Engineer: The target is a HIT domain-containing protein from Gammaproteobacteria: MACIFCDIVAKTAPASIVYEDAQYLAFMDLFPMRPGHTLIIPKLHAGFVSELTPELRSGVFELGNRIVEAQYRAGLPVQGHNLMINDGPAANQHVPHVHLHVIPRSGGDLHKAAFSFAARFTNHFGQEARRRELDAMAKRISVAMG

The starting design is a 68-residue minibinder: MKLSREQWVKLYVFAHEYMLRNNWSDDEIKEVLAILGKEFASDGDGKVDDEEYKSVSDEEIEKFARGY

A model of the two together, with the target as the first chain:
Amino acid sequence: MACIFCDIVAKTAPASIVYEDAQYLAFMDLFPMRPGHTLIIPKLHAGFVSELTPELRSGVFELGNRIVEAQYRAGLPVQGHNLMINDGPAANQHVPHVHLHVIPRSGGDLHKAAFSFAARFTNHFGQEARRRELDAMAKRISVAMG
Amino acid sequence: MKLSREQWVKLYVFAHEYMLRNNWSDDEIKEVLAILGKEFASDGDGKVDDEEYKSVSDEEIEKFARGY
Repeated sequence: MACIFCDIVAKTAPASIVYEDAQYLAFMDLFPMRPGHTLIIPKLHAGFVSELTPELRSGVFELGNRIVEAQYRAGLPVQGHNLMINDGPAANQHVPHVHLHVIPRSGGDLHKAAFSFAARFTNHFGQEARRRELDAMAKRISVAMG
Repeated sequence: MKLSREQWVKLYVFAHEYMLRNNWSDDEIKEVLAILGKEFASDGDGKVDDEEYKSVSDEEIEKFARGY
């Protein structure tokens, strides 16, 4: 079964990578809910959190916290975060590979989200411009991770 | 600034479906749709009825609302 996140791990699909080690990959969500929306995955393919060892699933969350701290250090306009896993199709997991969402939140961020939807709908920017914006954000967070 | 009715319906449906699929709260969804309606709907409050909503195909929704 094809899995886009496995393709990203294998470097056969593009991603704006924030962090990588032997066990994990963090990269920008392609269509972020908020600026800085980051996904964290184990490199091991698992469809459900329960298929991971306790150590591997715990490490996903620890990397999530490191991303949160990096976003504060990078000076993103952040006052809080959602950390969320959609675990299973009934919970709206559309890619069958465990991924933790790290979503920066701030006052007024719903206005920014609304205008982002409008911009995407009007197709004002192409895929190349979106990739450049995501690459710039990924670098900003990655540098702040130390 | 203002969209045609057809364009507004599509924007409404695309944003609504994206937020549903990403588990946004009901309150967040309502607020975002209200902001969009104020800015882009040509006909006042921007309400989209059930028939208009259903007129947007699942294929179009998938193109817009799926991140990956």

What is the site like?

Analyst: The target offers a largely hydrophobic helical face, including Leu110, Ala114, Phe117, Ala118 and Phe121, which the binder's first two helices cover. Nearby target loops add Phe31, Met33 and the polar Asn86, Asn92 and His94. All structures and outcomes here are predictions, untested by experiment.

Engineer: What does Phe14Met + Glu31Asp do to the binder?

Analyst: It scores below the start. Phe14 in helix 1 lies against target Phe121, and Glu31 in helix 2 against target Leu110. The variant has no reliable pose, so its new contacts are unknown.

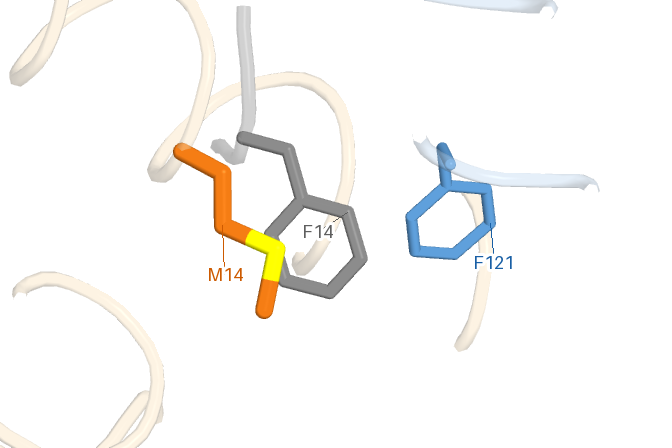
Phe14Met is shown by target Phe121, with the old side chain gray, the new one orange and the target blue. The close-ups each come from a single predicted structure, whose polar contacts are dashed; the description keeps to bonds found in a majority of the models.

Engineer: And Ile35Thr + Phe64Met?

Analyst: Predicted binding is reduced. Ile35 originally meets target His111 and Ala114, while Phe64 in helix 4 meets target Arg120 and Phe121. Threonine may offer too little hydrophobic surface, but the variant's placement is uncertain.

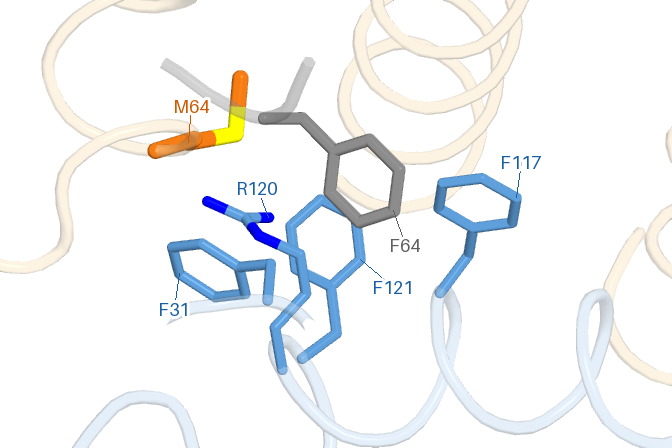
Phe64Met appears with target Phe31, Phe117, Arg120 and Phe121.

Engineer: What about Gln7Met + Glu31Ile?

Analyst: By the model, it is less likely to bind. Gln7 only grazes target Phe121, and Glu31 rests on target Leu110. Despite those hydrophobic neighbours, making both residues nonpolar yields no dependable pose.

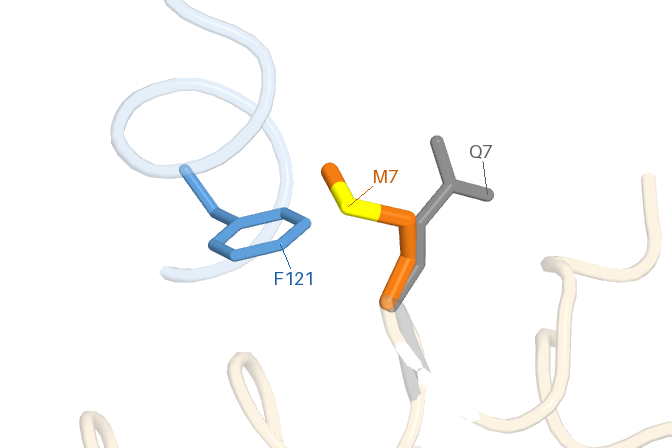
Gln7Met is overlaid on the earlier design's pose, near target Phe121.

Engineer: How does Glu39Thr + Lys63Arg fare?

Analyst: It is predicted to bind worse. Glu39 leans on target Phe115, while Lys63 has no lasting contact. Threonine may be too short to reach the ring, though the model cannot place this variant reliably.

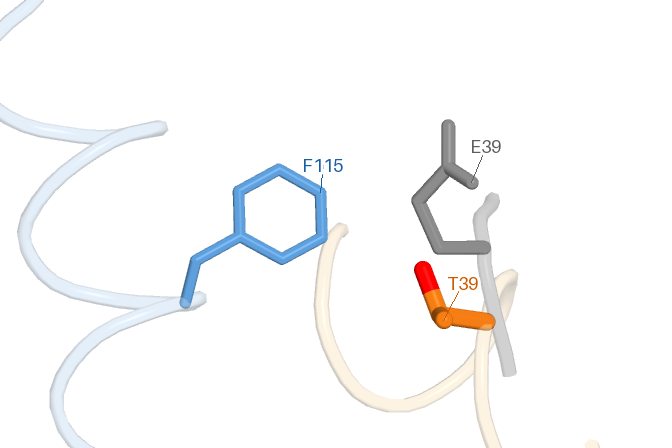
Glu39Thr is drawn beside target Phe115.

Engineer: What happens with Trp24Tyr + Glu28Ser?

Analyst: The modelled interface deteriorates. The binder's loop residue Trp24 touches target Met33, Arg34, Ala113 and Phe117, and Glu28 forms a salt bridge with target Arg105. The new pose is unresolved, but tyrosine is smaller and serine cannot supply that charge.

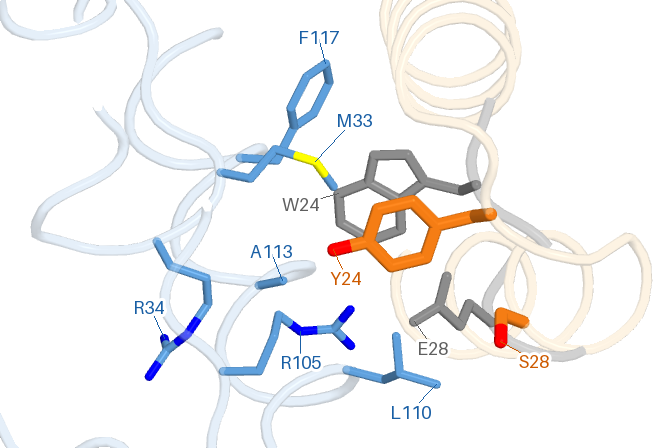
Trp24Tyr + Glu28Ser is shown among target Met33, Arg34, Arg105, Leu110, Ala113 and Phe117.

Engineer: And Leu11Tyr + Trp24Met?

Analyst: That scores far below the start, with no trustworthy pose. Leu11 in helix 1 sits against target Phe121, where tyrosine may be too bulky, and methionine lacks Trp24's broad ring. Either could be responsible.

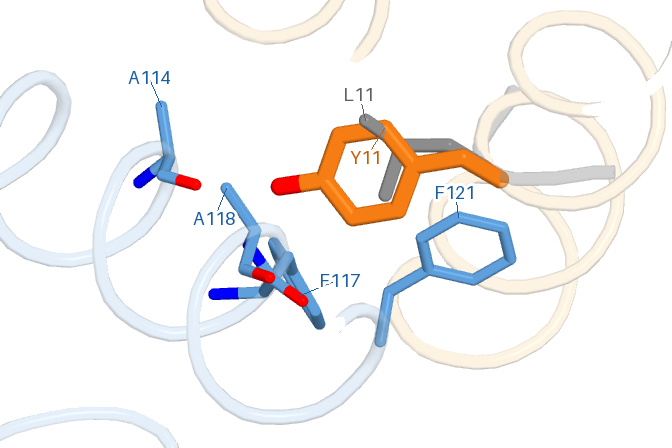
Leu11Tyr is overlaid on the earlier pose, with target Ala114, Phe117, Ala118 and Phe121.

Engineer: What comes of Phe64Glu + Arg66Tyr?

Analyst: Predicted binding is reduced, and the pose is uncertain. Glutamate puts a charge where Phe64 covered target Arg120 and Phe121, perhaps sacrificing nonpolar contact. Arg66 only brushed target Phe31.

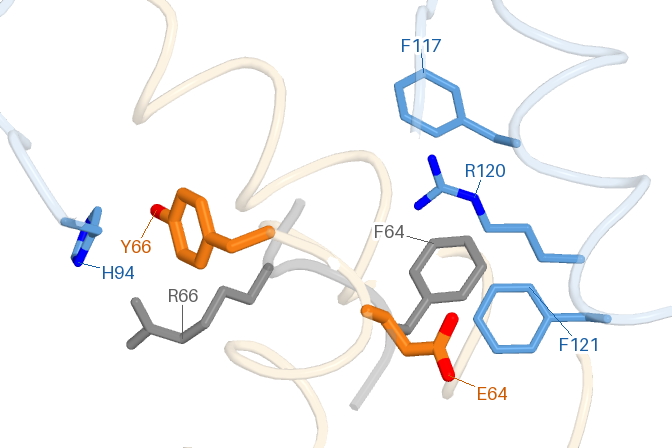
Phe64Glu + Arg66Tyr appears with target His94, Phe117, Arg120 and Phe121.

Engineer: How about Leu11Lys + Arg21Asn?

Analyst: The model finds it far less likely to bind and cannot settle its position. Lysine brings charge to a hydrophobic contact with target Phe121, while asparagine shortens the side chain lying on target His94. Both could hurt.

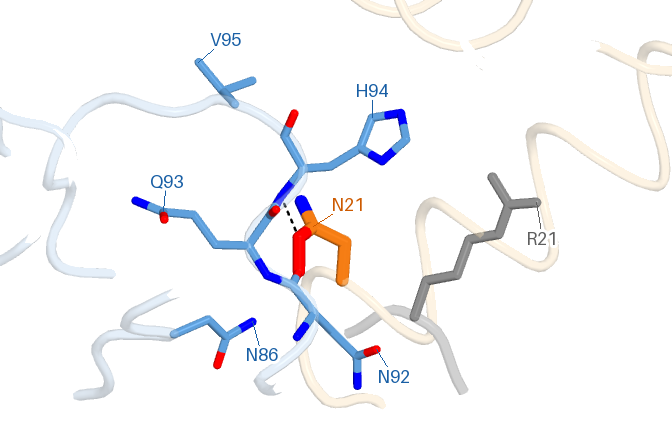
Arg21Asn is shown with target Asn86, Asn92, Gln93, His94 and Val95.

Engineer: And Phe40Tyr + Phe64Gln?

Analyst: Predicted binding is about unchanged, so the start remains the running best. Tyr40 keeps the contact with target Ala118, whereas Gln64 leaves target Phe121 and merely skims Arg120. A ring at 64 thus seems dispensable, at least alongside Tyr40, so its loss alone may not explain the earlier setbacks.

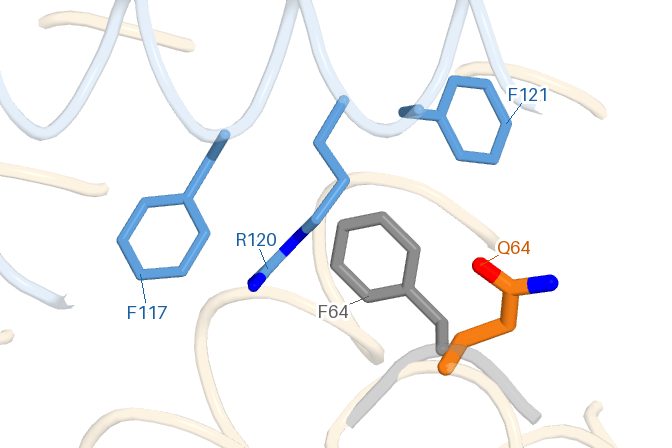
Phe64Gln is drawn with target Phe117, Arg120 and Phe121.

Engineer: What does Phe14Leu + Arg66Gln give?

Analyst: It is predicted to bind better and becomes the running best. Leu14 still meets target Phe121, so that contact needs no aromatic partner. Gln66 lightly touches target His94 as well as Phe31. This step cannot separate the two contributions.

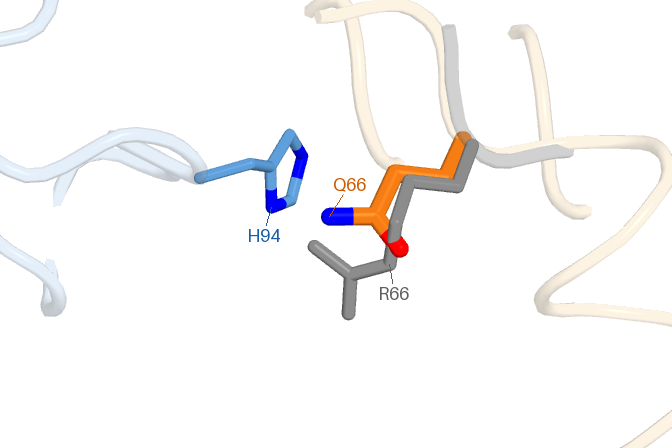
Arg66Gln appears beside target His94.

Engineer: From there, what about Leu11Val + Asp50Glu?

Analyst: The modelled interface improves, and both replacements carry forward. Val11 keeps target Phe121 and adds Ala118, suggesting a compact hydrophobe fits where tyrosine and lysine may not. Glu50 in helix 3 has no steady contact. Elsewhere, binder Leu3 gains target Thr122, binder Lys10 trades target Phe121 for a hydrogen bond to His124, and binder Phe64 loses target Arg120.

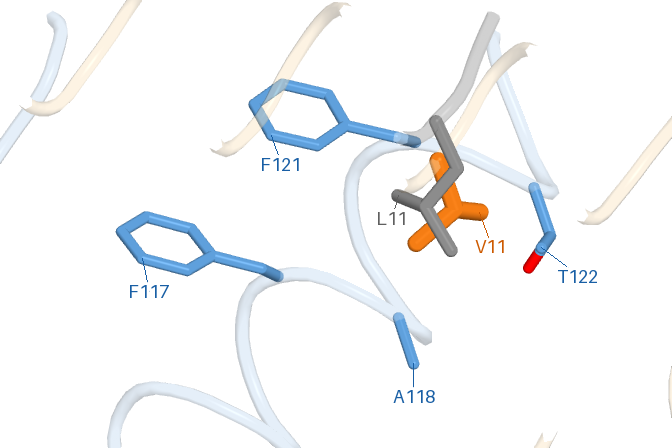
Leu11Val is shown with target Phe117, Ala118, Phe121 and Thr122.

Engineer: And Ser55Thr + Ser57Pro?

Analyst: It scores above the running best and takes its place. Neither position, in helix 3 and the following loop, steadily touches the target before or after; proline might stiffen that loop. Binder Tyr18, Leu36 and Gln66 gain packing against target Phe121, Ala118 and Phe31, respectively. Losses include Lys10's new hydrogen bond and Val11's contact with target Ala118.

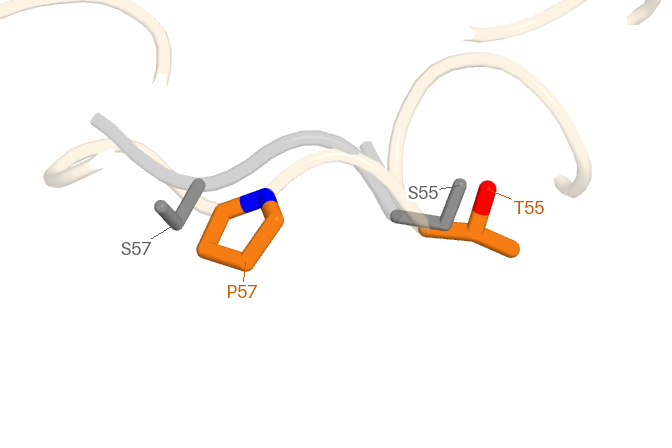
Ser55Thr + Ser57Pro is shown with no target residue close enough to draw.

Engineer: How does Tyr18Phe + Asn22Leu fare?

Analyst: Predicted binding is sharply reduced, with no reliable pose. Tyr18 in helix 1 hydrogen-bonds to the target backbone at Phe31, Pro32 and Met33, and phenylalanine lacks the necessary hydroxyl. That is a plausible cause, although Asn22, which rests on target Met33, changes too.

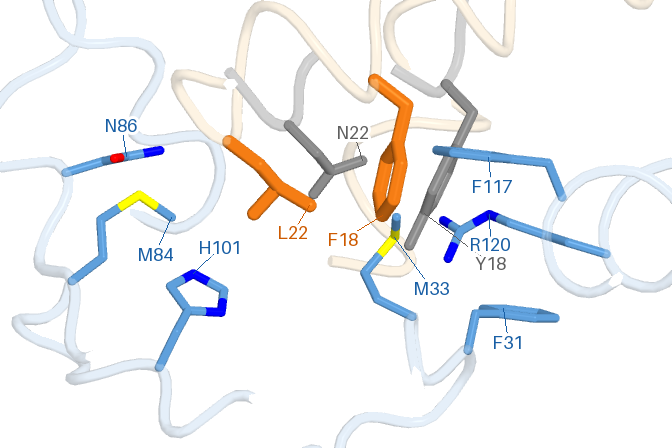
Tyr18Phe + Asn22Leu appears among target Phe31, Met33, Met84, Asn86, His101, Phe117 and Arg120.

Engineer: What about Trp8Phe + Asp45Lys?

Analyst: By the model, it is more likely to bind, so both are kept. Neither position, in helix 1 and a loop, holds a target contact before or after. Target Ala118 regains binder Val11 and loses binder Leu36, which hardly explains the gain.

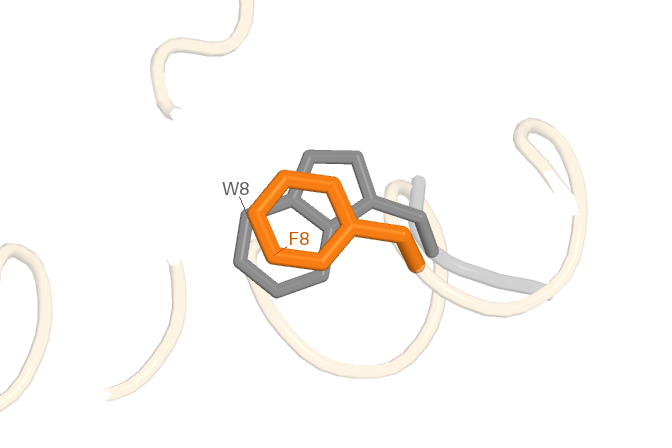
Trp8Phe is drawn with no target residue in range.

Engineer: And Leu36Tyr + Glu39Phe?

Analyst: The modelled interface deteriorates. In helix 2, Tyr36 meets target Ala118 instead of Ala114, while Phe39 stays on target Phe115. Binder Ala15 and Tyr18 lose target Phe121, with Tyr18 gaining target Phe31 and Arg120, so the added bulk may disturb helix 1.

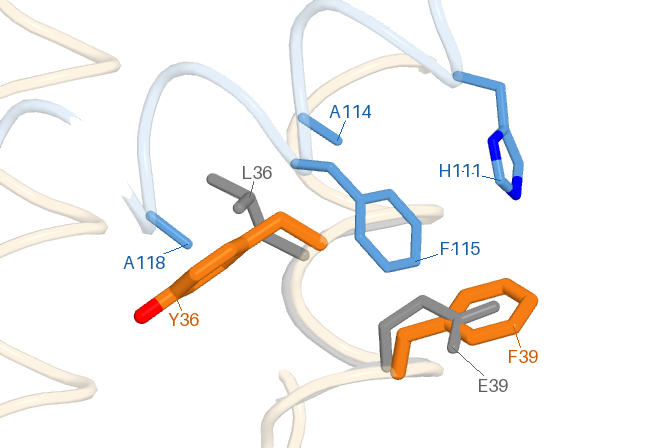
Leu36Tyr + Glu39Phe is shown with target His111, Ala114, Phe115 and Ala118.

Engineer: What happens with Leu14Val + Leu36Met?

Analyst: It scores about level with the running best, which stays. Val14 retains target Phe121 and Met36 retains target Ala114, suggesting both positions tolerate some variety among nonaromatic hydrophobes.

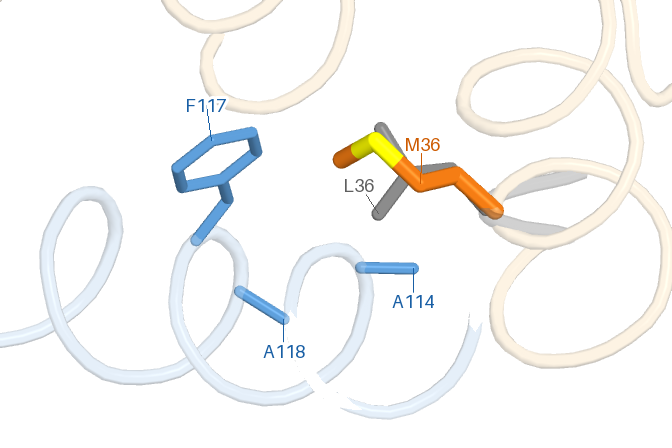
Leu36Met appears with target Ala114, Phe117 and Ala118.

Engineer: How about Arg21Asn + Gly67Asn?

Analyst: It is predicted to bind far worse. Asn21 preserves the packing and backbone hydrogen bond with target His94. Asn67 grazes more of the target than glycine did, but binder Gln66 loses target Phe31 and binder Tyr68 loses its backbone bond to target His94. The tail may be crowded, though Arg21Asn also featured in an earlier large drop.

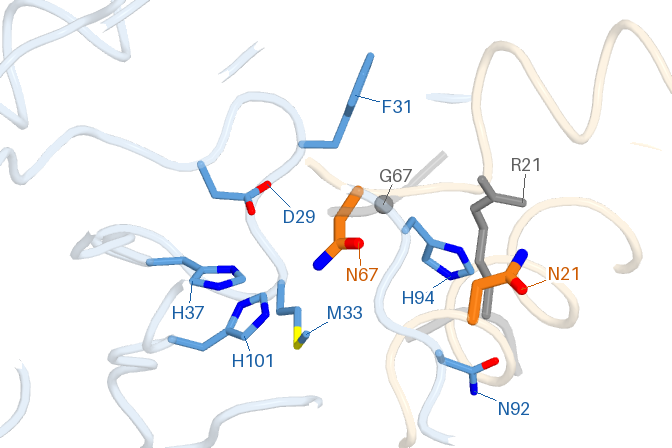
Arg21Asn + Gly67Asn is drawn with target Asp29, Phe31, Met33, His37, Asn92, His94 and His101.

Engineer: And Ile35Leu + Phe40His?

Analyst: This scores below the running best. Leu35 keeps target His111 but exchanges Ala114 for Leu110. His40 keeps target Ala118, yet both it and binder Glu39 lose target Phe115. Altered branching and a more polar ring may loosen helix 2's fit.

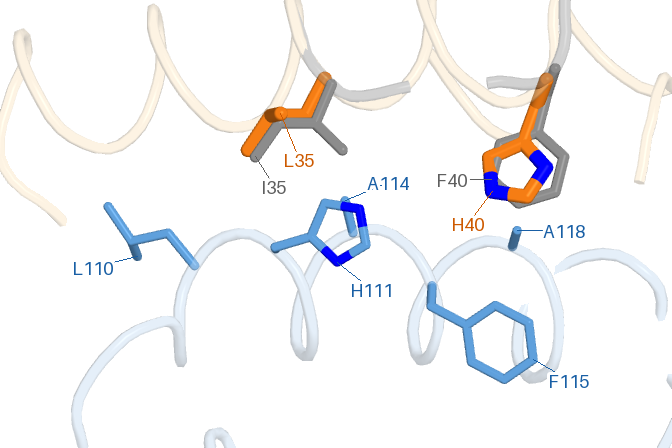
Ile35Leu + Phe40His appears with target Leu110, His111, Ala114, Phe115 and Ala118.

Engineer: Which design is best overall?

Analyst: The one carrying Trp8Phe + Leu11Val + Phe14Leu + Asp45Lys + Asp50Glu + Ser55Thr + Ser57Pro + Arg66Gln. It scores far above the start, with a confidently modelled interface: MKLSREQFVKVYVLAHEYMLRNNWSDDEIKEVLAILGKEFASDGKGKVDEEEYKTVPDEEIEKFAQGY

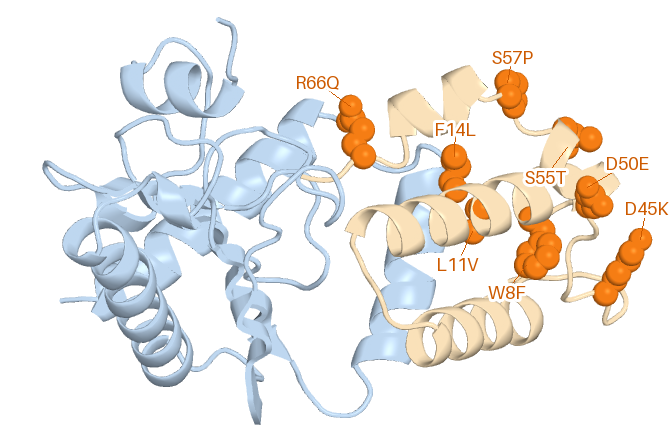
The final complex shows the target pale blue, the binder pale orange and the changed side chains as orange spheres.

Engineer: What does this target want from a binder?

Analyst: The predictions favor modest-sized hydrophobes at binder positions 11 and 14 against target Phe121, with binder Trp24, Val32, Ile35, Leu36 and an aromatic residue at 40 covering the rest of the helical face. They also favor retaining the binder's polar anchors: Tyr18's hydroxyl on the target backbone, Glu28 opposite target Arg105, and Arg21 and the Gly67–Tyr68 tail by target His94. Binder Asn23 hydrogen-bonds to target Asn86 and Asn92, though no step varies it.

They disfavor charge or bulk at 11, smaller residues at 24, large rings at 36 and 39 together, and a crowded tail. Because every replacement comes paired with another, each single-position preference remains an inference.